# Recognizing a cationic surface on RecX

A surface crowded with lysine and arginine poses a particular chemical problem. The charged tips of these side chains are already well served by water, while their hydrocarbon stems and the nonpolar residues between them offer only scattered places to pack. The regulatory protein RecX from Balneolaceae presents such a site, here to an 89-residue helical minibinder. All structures and changes in binding described below are predictions, not measurements.

Target sequence: MSDEAGPEHPLPGIISSIAVQKRNKERYSIYVDEQFLLGVNEQTLIKFNLSKGVEVTPLLFKKMQREEGRFAVKKYLLKLLGRRDHARRELLTKALRKEYTREVILNVLDELEDKGYIDDAGFARKYAADQYRLNKWGPAKIKAHLFKKGIRRTVAEQSIREVFKNEDLEETFIHLVGKRKRHFLREEHLLKRKNKIIRYLAGKGYRSSGIYRNIDKLMKVIEQ

Starting binder: MNEKMKKRLKKLFYEVLREDYDFSEEEAEEQAEFFTENGDFFFVFVYDKLEEAESKGKPLSDEEIYRLIQEFWDKLDKEDDDDDDDDDD

Predicted structure:
Amino acid sequence: MSDEAGPEHPLPGIISSIAVQKRNKERYSIYVDEQFLLGVNEQTLIKFNLSKGVEVTPLLFKKMQREEGRFAVKKYLLKLLGRRDHARRELLTKALRKEYTREVILNVLDELEDKGYIDDAGFARKYAADQYRLNKWGPAKIKAHLFKKGIRRTVAEQSIREVFKNEDLEETFIHLVGKRKRHFLREEHLLKRKNKIIRYLAGKGYRSSGIYRNIDKLMKVIEQ
Amino acid sequence: MNEKMKKRLKKLFYEVLREDYDFSEEEAEEQAEFFTENGDFFFVFVYDKLEEAESKGKPLSDEEIYRLIQEFWDKLDKEDDDDDDDDDD
Repeated sequence: MSDEAGPEHPLPGIISSIAVQKRNKERYSIYVDEQFLLGVNEQTLIKFNLSKGVEVTPLLFKKMQREEGRFAVKKYLLKLLGRRDHARRELLTKALRKEYTREVILNVLDELEDKGYIDDAGFARKYAADQYRLNKWGPAKIKAHLFKKGIRRTVAEQSIREVFKNEDLEETFIHLVGKRKRHFLREEHLLKRKNKIIRYLAGKGYRSSGIYRNIDKLMKVIEQ
Repeated sequence: MNEKMKKRLKKLFYEVLREDYDFSEEEAEEQAEFFTENGDFFFVFVYDKLEEAESKGKPLSDEEIYRLIQEFWDKLDKEDDDDDDDDDD
């Protein structure tokens, strides 16, 4: 099977006409030897100086397709970034899901990162702070989510340290456990109840050392 | 968890990340080591399954553990998966 990415149009050929598209005045239909070749945006026309009489070789066609793909990817990624910050891997994954070409995606991601639209360190710091503030996730859970988003270990760990260095986990644990105190109190066996609280807090991402330091107080607080 | 189980979990975690989630070798190694170093968060996720298997004398197979790792990873997606945008203007 041929690895051709474009139509089965015989190339090289000569641009016979260029027509603006009715549904999108910023796009143009390119006809080569009286047959439709592809639609392009205006920037592609300008970049390659396309006009009637220009020869389109297989190489030029490939460059035109790459430019069209690059424009589409950049437009899509900027739309996502306009809604919120993203980690680089999040953007890669979403663009691959739209079936854009990996090479083109990586090229655009590099450009957006160079321009400051993508900043994994800044993303990680805000994400960590937000998840702790909004959902009371502990360090291990936040770290797991950051790693899934492709944030490197040193960056994720720095973000976690910044969020938790001055936080009072006792107050957080009292809040979390207190919201569920009826659930824990239904377990009348004290050792089993204690283990349920420990597992709940561990499942929120808190470290065992901090949980054990507070567990006796938590057991007493829920009975008040 | 003993060192043999930790090594086994690390290998399987690495394989999931490489084969199912397209992580590079360096990324997959770093994350597999992280998630299995102490096993706190991942271990809590799988604890009941591990305890049940042990009590029945039927240790989990590599395939079963592989699927638990996939479930763990998918759980993380669902906890954050609220901003997929298919809206074309």

Each variant is compared with its parent, the best design so far. Substitutions are always in the binder, and target residues are labelled as such.

## The second helix and the central patch

Phe35Tyr with Asp40Gly is predicted to be beneficial. Phe35 rests against RecX Ala144 and Phe147; tyrosine gives up the latter contact but hydrogen-bonds to the target backbone at Ala144 and Lys148. Loop position 40 has no lasting contact in either form. The new hydroxyl is a plausible cause, although glycine may also ease the turn. Both substitutions are kept.

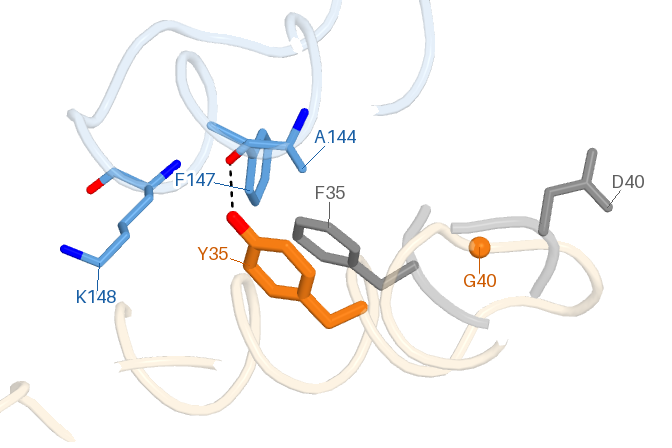
Phe35Tyr and Asp40Gly, with old side chains in gray, new in orange, and RecX Ala144, Phe147 and Lys148 in blue. Only one of the repeated predictions is pictured each time, with dashes for its possible hydrogen bonds; only those that persist from model to model count as bonds in the text.

With Val44Asp and Trp73Val, predicted affinity falls sharply. In the parent, Val44 meets RecX Ala202 and Trp73 lies against RecX Lys148, whereas the variant cannot be placed reliably on the target. A charge at a nonpolar contact or the loss of a large ring could each be responsible.

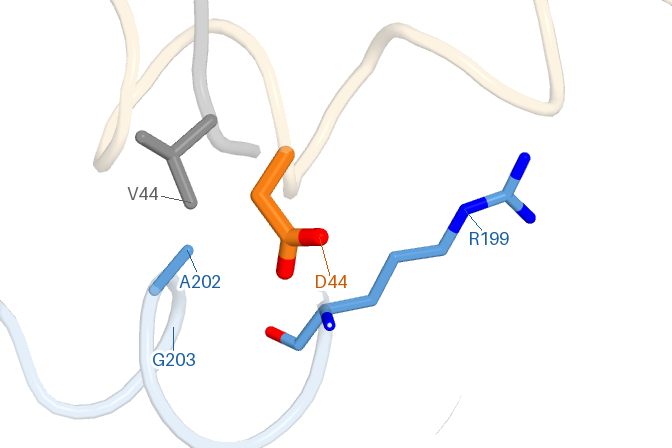
Val44Asp beside RecX Arg199, Ala202 and Gly203.

## The fourth helix and the acidic tail

Asp83Pro with Asp84Gly is predicted to be neutral, so the parent stays. Position 83 trades a salt bridge to RecX Arg84 for a glancing contact with RecX Arg83, and position 84 loses its faint contacts. An exposed ion pair in a probably mobile tail may be worth little.

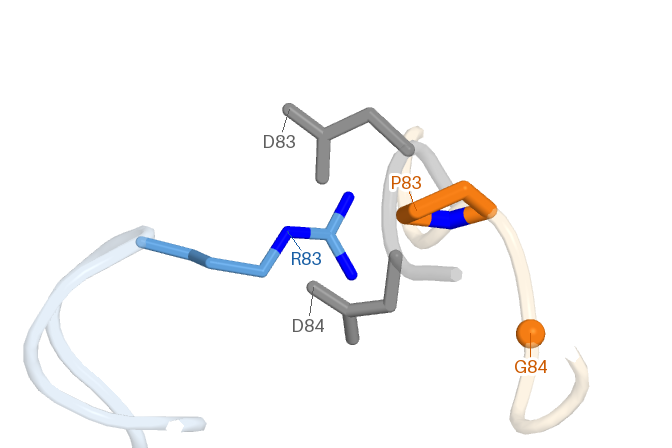
Asp83Pro and Asp84Gly near RecX Arg83, with the old binder laid onto the new pose.

The variant carrying Trp73Asp and Asp82Leu comes out far behind in the prediction. It removes both the ring on RecX Lys148 and a salt bridge to RecX Lys94, and no dependable binding mode emerges. Two such failures share the loss of Trp73, which suggests that it supports the interface or the fold, though neither isolates it.

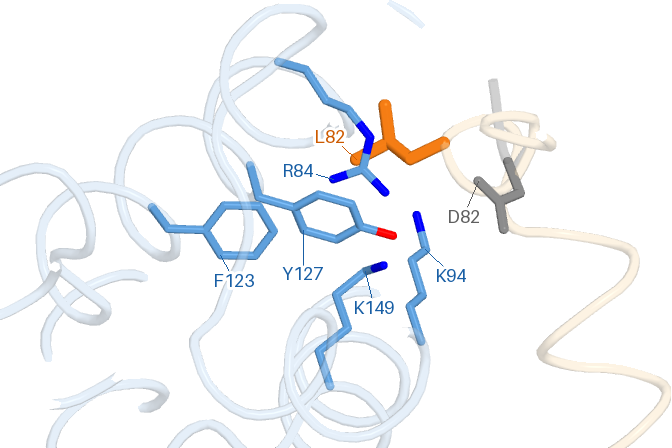
Asp82Leu among RecX Arg84, Lys94, Phe123, Tyr127 and Lys149.

## Packing along the second and third helices

Gln31Phe with Asp84Glu is predicted to bind worse. Gln31 both lies against RecX Phe147 and hydrogen-bonds to its backbone. Phenylalanine reaches further, to RecX Gly150 and Arg152, but cannot make that bond, and binder Glu37 loses its salt bridge to RecX Arg153. Glu84 finds no steady partner. The rigid ring may fit poorly despite its wider reach.

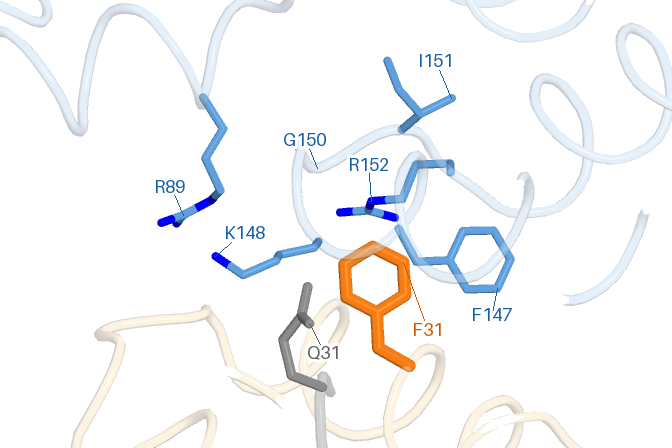
Gln31Phe with RecX Phe147, Gly150 and Arg152.

Predicted affinity rises with Gln31Met and Phe41Leu. Methionine stays on RecX Phe147 without the hydrogen bond, so that bond appears dispensable, as does the Glu37 bridge, which is again lost. Leu41 keeps RecX Lys141 and Gly203 but releases the target's Ala140 and Ala144. Binder Phe34 now reaches RecX Ala140, and binder Phe23 meets RecX Lys148. Aliphatic side chains may let these rings settle, but the two contributions cannot be separated. This variant becomes the parent.

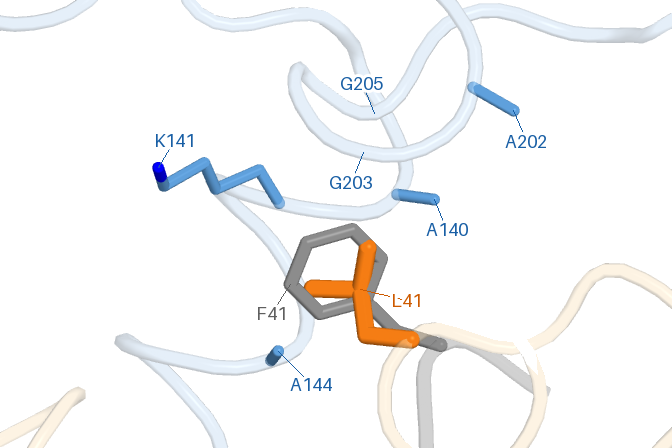
Phe41Leu beside RecX Ala140, Lys141, Ala144 and Gly203.

## Polar contacts around the center

Tyr47Trp with Asp80Gln is predicted to be strongly deleterious. Either ring at position 47 only grazes RecX Arg199. Asp80, however, hydrogen-bonds to RecX Tyr127 and His145 and pairs with the target's Lys149, while glutamine retains just a hydrogen bond to that lysine. Loss of this carboxylate network is the likelier explanation.

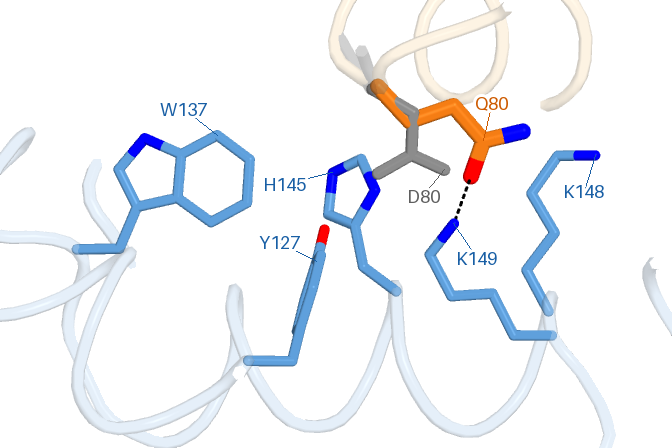
Asp80Gln with RecX Tyr127, His145 and Lys149.

Asp22Glu and Asp84Leu leave predicted affinity about level and are not adopted. The longer acid preserves the salt bridge to RecX Arg102. Leucine gives up a bridge to RecX Arg97 and merely brushes RecX Arg83, again suggesting a tolerant spot in the tail.

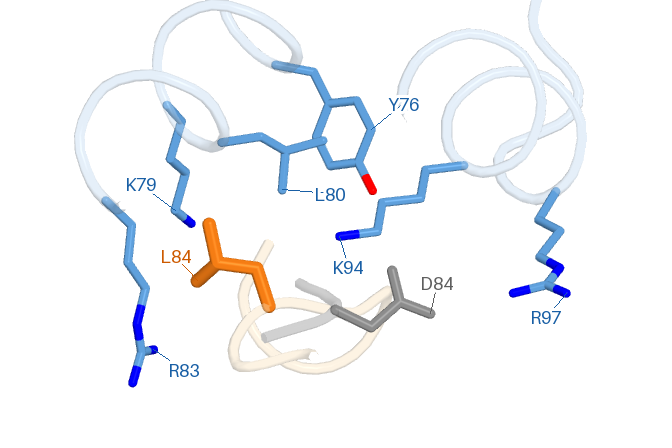
Asp84Leu near RecX Arg83, Lys94 and Arg97.

Tyr21His with Tyr47Asp comes out ahead in the prediction, and both are carried forward. Position 21 hydrogen-bonds to RecX Arg89 through its backbone, before and after. Asp47 turns a marginal contact with RecX Arg199 into a salt bridge. That pairing is chemically attractive, but it does not establish which substitution brings the gain.

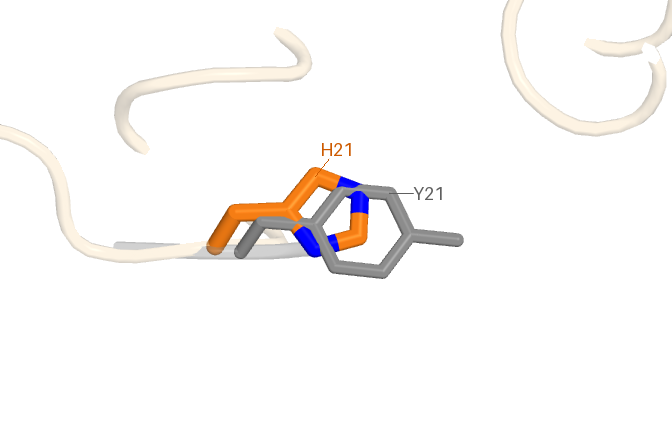
Tyr21His, with no target residue close enough to be drawn.

## The edge of the third helix

Glu26Asp with Val44Asp is inferior by the score. Asp26 gains only a slight contact with RecX Arg152. Asp44 skims RecX Ala202 without pairing with the target's Arg199, while binder Asp47 loses its bridge and binder Phe34 leaves RecX Ala140. Both variants containing Asp44 fare poorly, perhaps because the carboxylate sheds water without finding a partner.

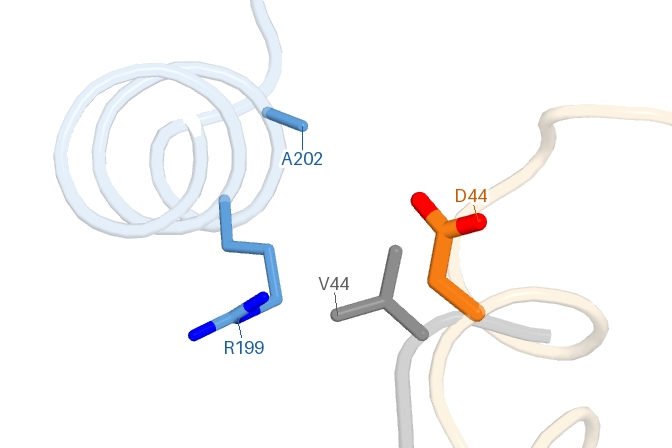
Val44Asp near RecX Arg199 and Ala202.

Val16Leu with Asp47Ile is predicted to bind about as well as the parent, which is retained. Position 16 remains off the interface, and isoleucine abandons RecX Arg199. Unless Leu16 compensates, that salt bridge contributes little, a caution against crediting it for the earlier gain.

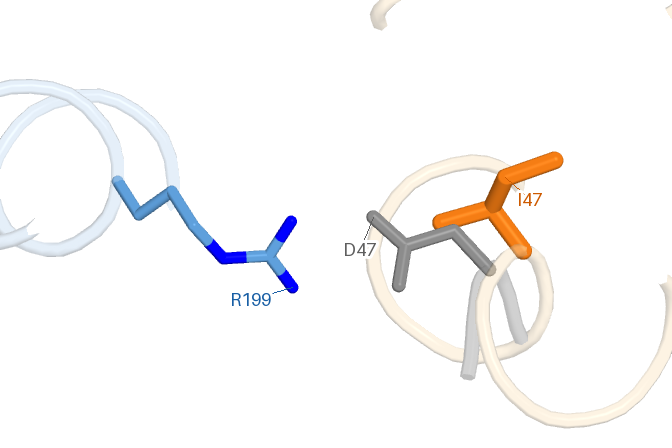
Asp47Ile and RecX Arg199.

## The tail, the second helix and the rim

Asp77Glu and Asp84Asn together are predicted to be neutral and are set aside. The salt bridge from position 77 to RecX Lys148 dwindles to a light touch, and position 84 leaves RecX Lys94 to graze RecX Arg83. Neither original contact seems essential.

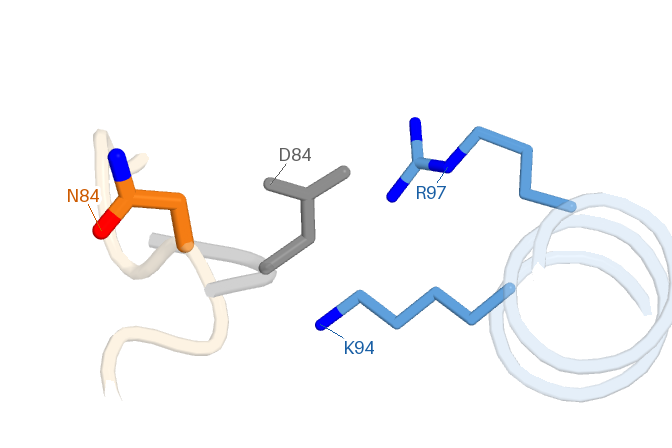
Asp84Asn with RecX Lys94 and Arg97.

For Met31Val with Asp86Trp, predicted affinity falls steeply. Valine still meets RecX Phe147, and position 86 has no stable contact before or after. Elsewhere, binder Phe34 loses RecX Ala140, and salt bridges rearrange. A short, β-branched residue may suit the helix less well than methionine, but the local contacts do not explain so large a drop.

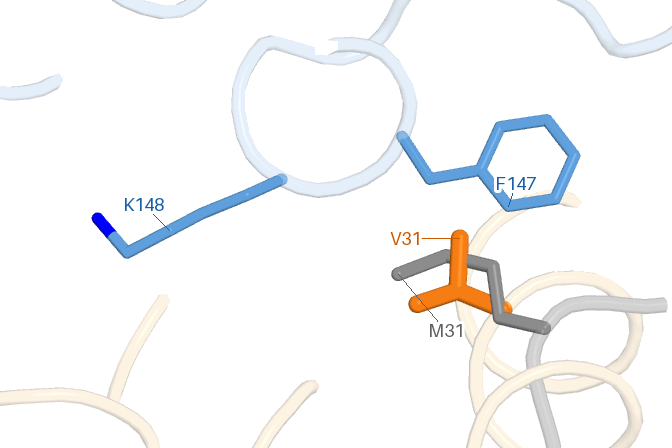
Met31Val beside RecX Phe147 and Lys148.

Glu15Lys with Gly39Pro comes out about even in the prediction, leaving the parent in place. The charge reversal involves no steady target contact, and proline only just reaches RecX Ser208, so little changes at the interface.

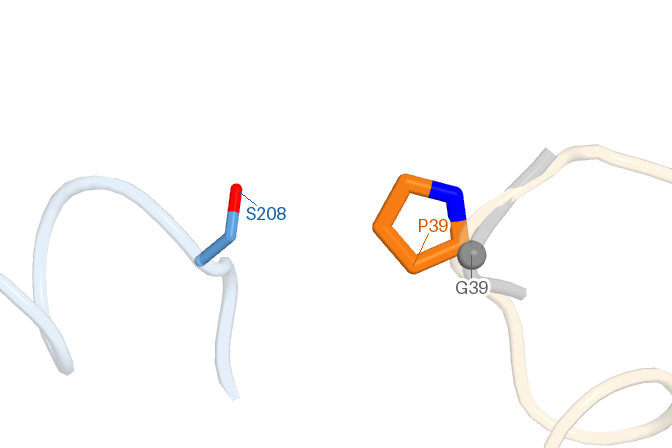
Gly39Pro near RecX Ser208.

Asp22Glu with Glu30Leu makes no appreciable difference to predicted binding and is not kept. Glu22 again pairs with RecX Arg102. Leucine preserves the packing against RecX Arg153 and adds RecX Phe147, but the extra nonpolar contact brings no evident return.

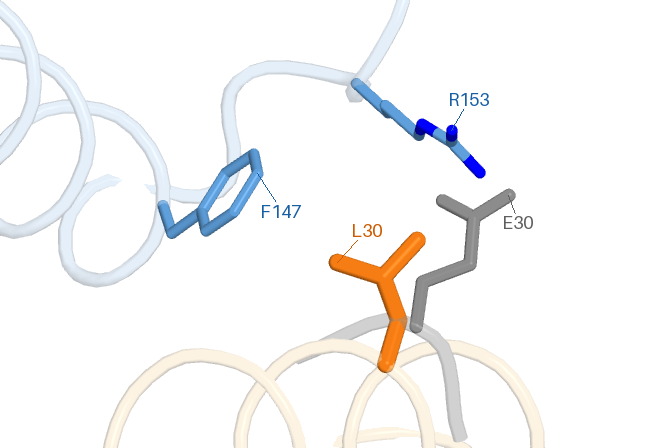
Glu30Leu with RecX Phe147 and Arg153.

Asp77Ile with Asp86Leu is predicted to be deleterious. Isoleucine loses the salt bridge to RecX Lys148, which binder Asp80 takes up, and Leu86 settles against RecX Arg83. Since Glu77 loses the same bridge without apparent penalty, a better explanation may be the removal of two negative charges near a cationic surface.

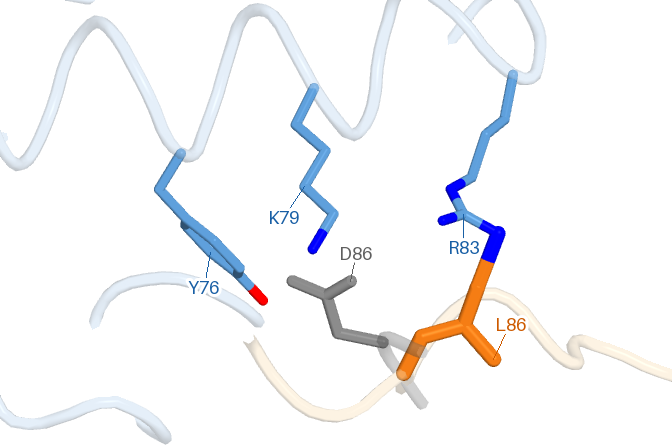
Asp86Leu near RecX Tyr76, Lys79 and Arg83.

## The interface as a whole

The best design combines Tyr21His, Gln31Met, Phe35Tyr, Asp40Gly, Phe41Leu and Tyr47Asp. It is predicted to bind far better than the starting binder, and its interface is modelled with confidence.

Final binder: MNEKMKKRLKKLFYEVLREDHDFSEEEAEEMAEFYTENGGLFFVFVDDKLEEAESKGKPLSDEEIYRLIQEFWDKLDKEDDDDDDDDDD

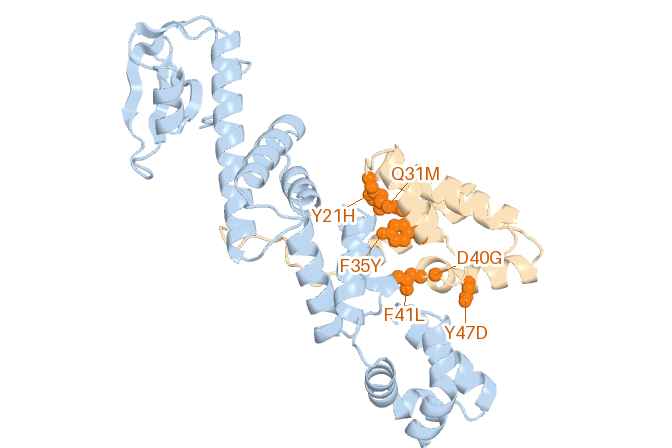
The final complex, with RecX in pale blue, the binder in pale orange, and side chains that differ from the start as orange spheres.

The predictions favor a largely nonpolar cover over the RecX helix that runs through Ala140 to Lys148. On the binder, this means flexible methionine at 31, leucines at 41 and 76, aromatic rings at 23, 34 and 73, and a tyrosine at 35 able to hydrogen-bond to the target backbone. Acids border this center: Asp80 pairs with RecX Lys149, Glu79 with RecX Lys141, Asp82 with RecX Arg84 and Lys94, and either acid at 22 with RecX Arg102. Salt bridges from binder positions 47, 83 and 84 appear optional.

Because the substitutions come in pairs, the warnings are inferences. The predictions disfavor replacing Trp73, neutralizing Asp80, placing aspartate at 44, using phenylalanine or valine at 31, and exchanging the acids at 77 and 86 for hydrophobic residues.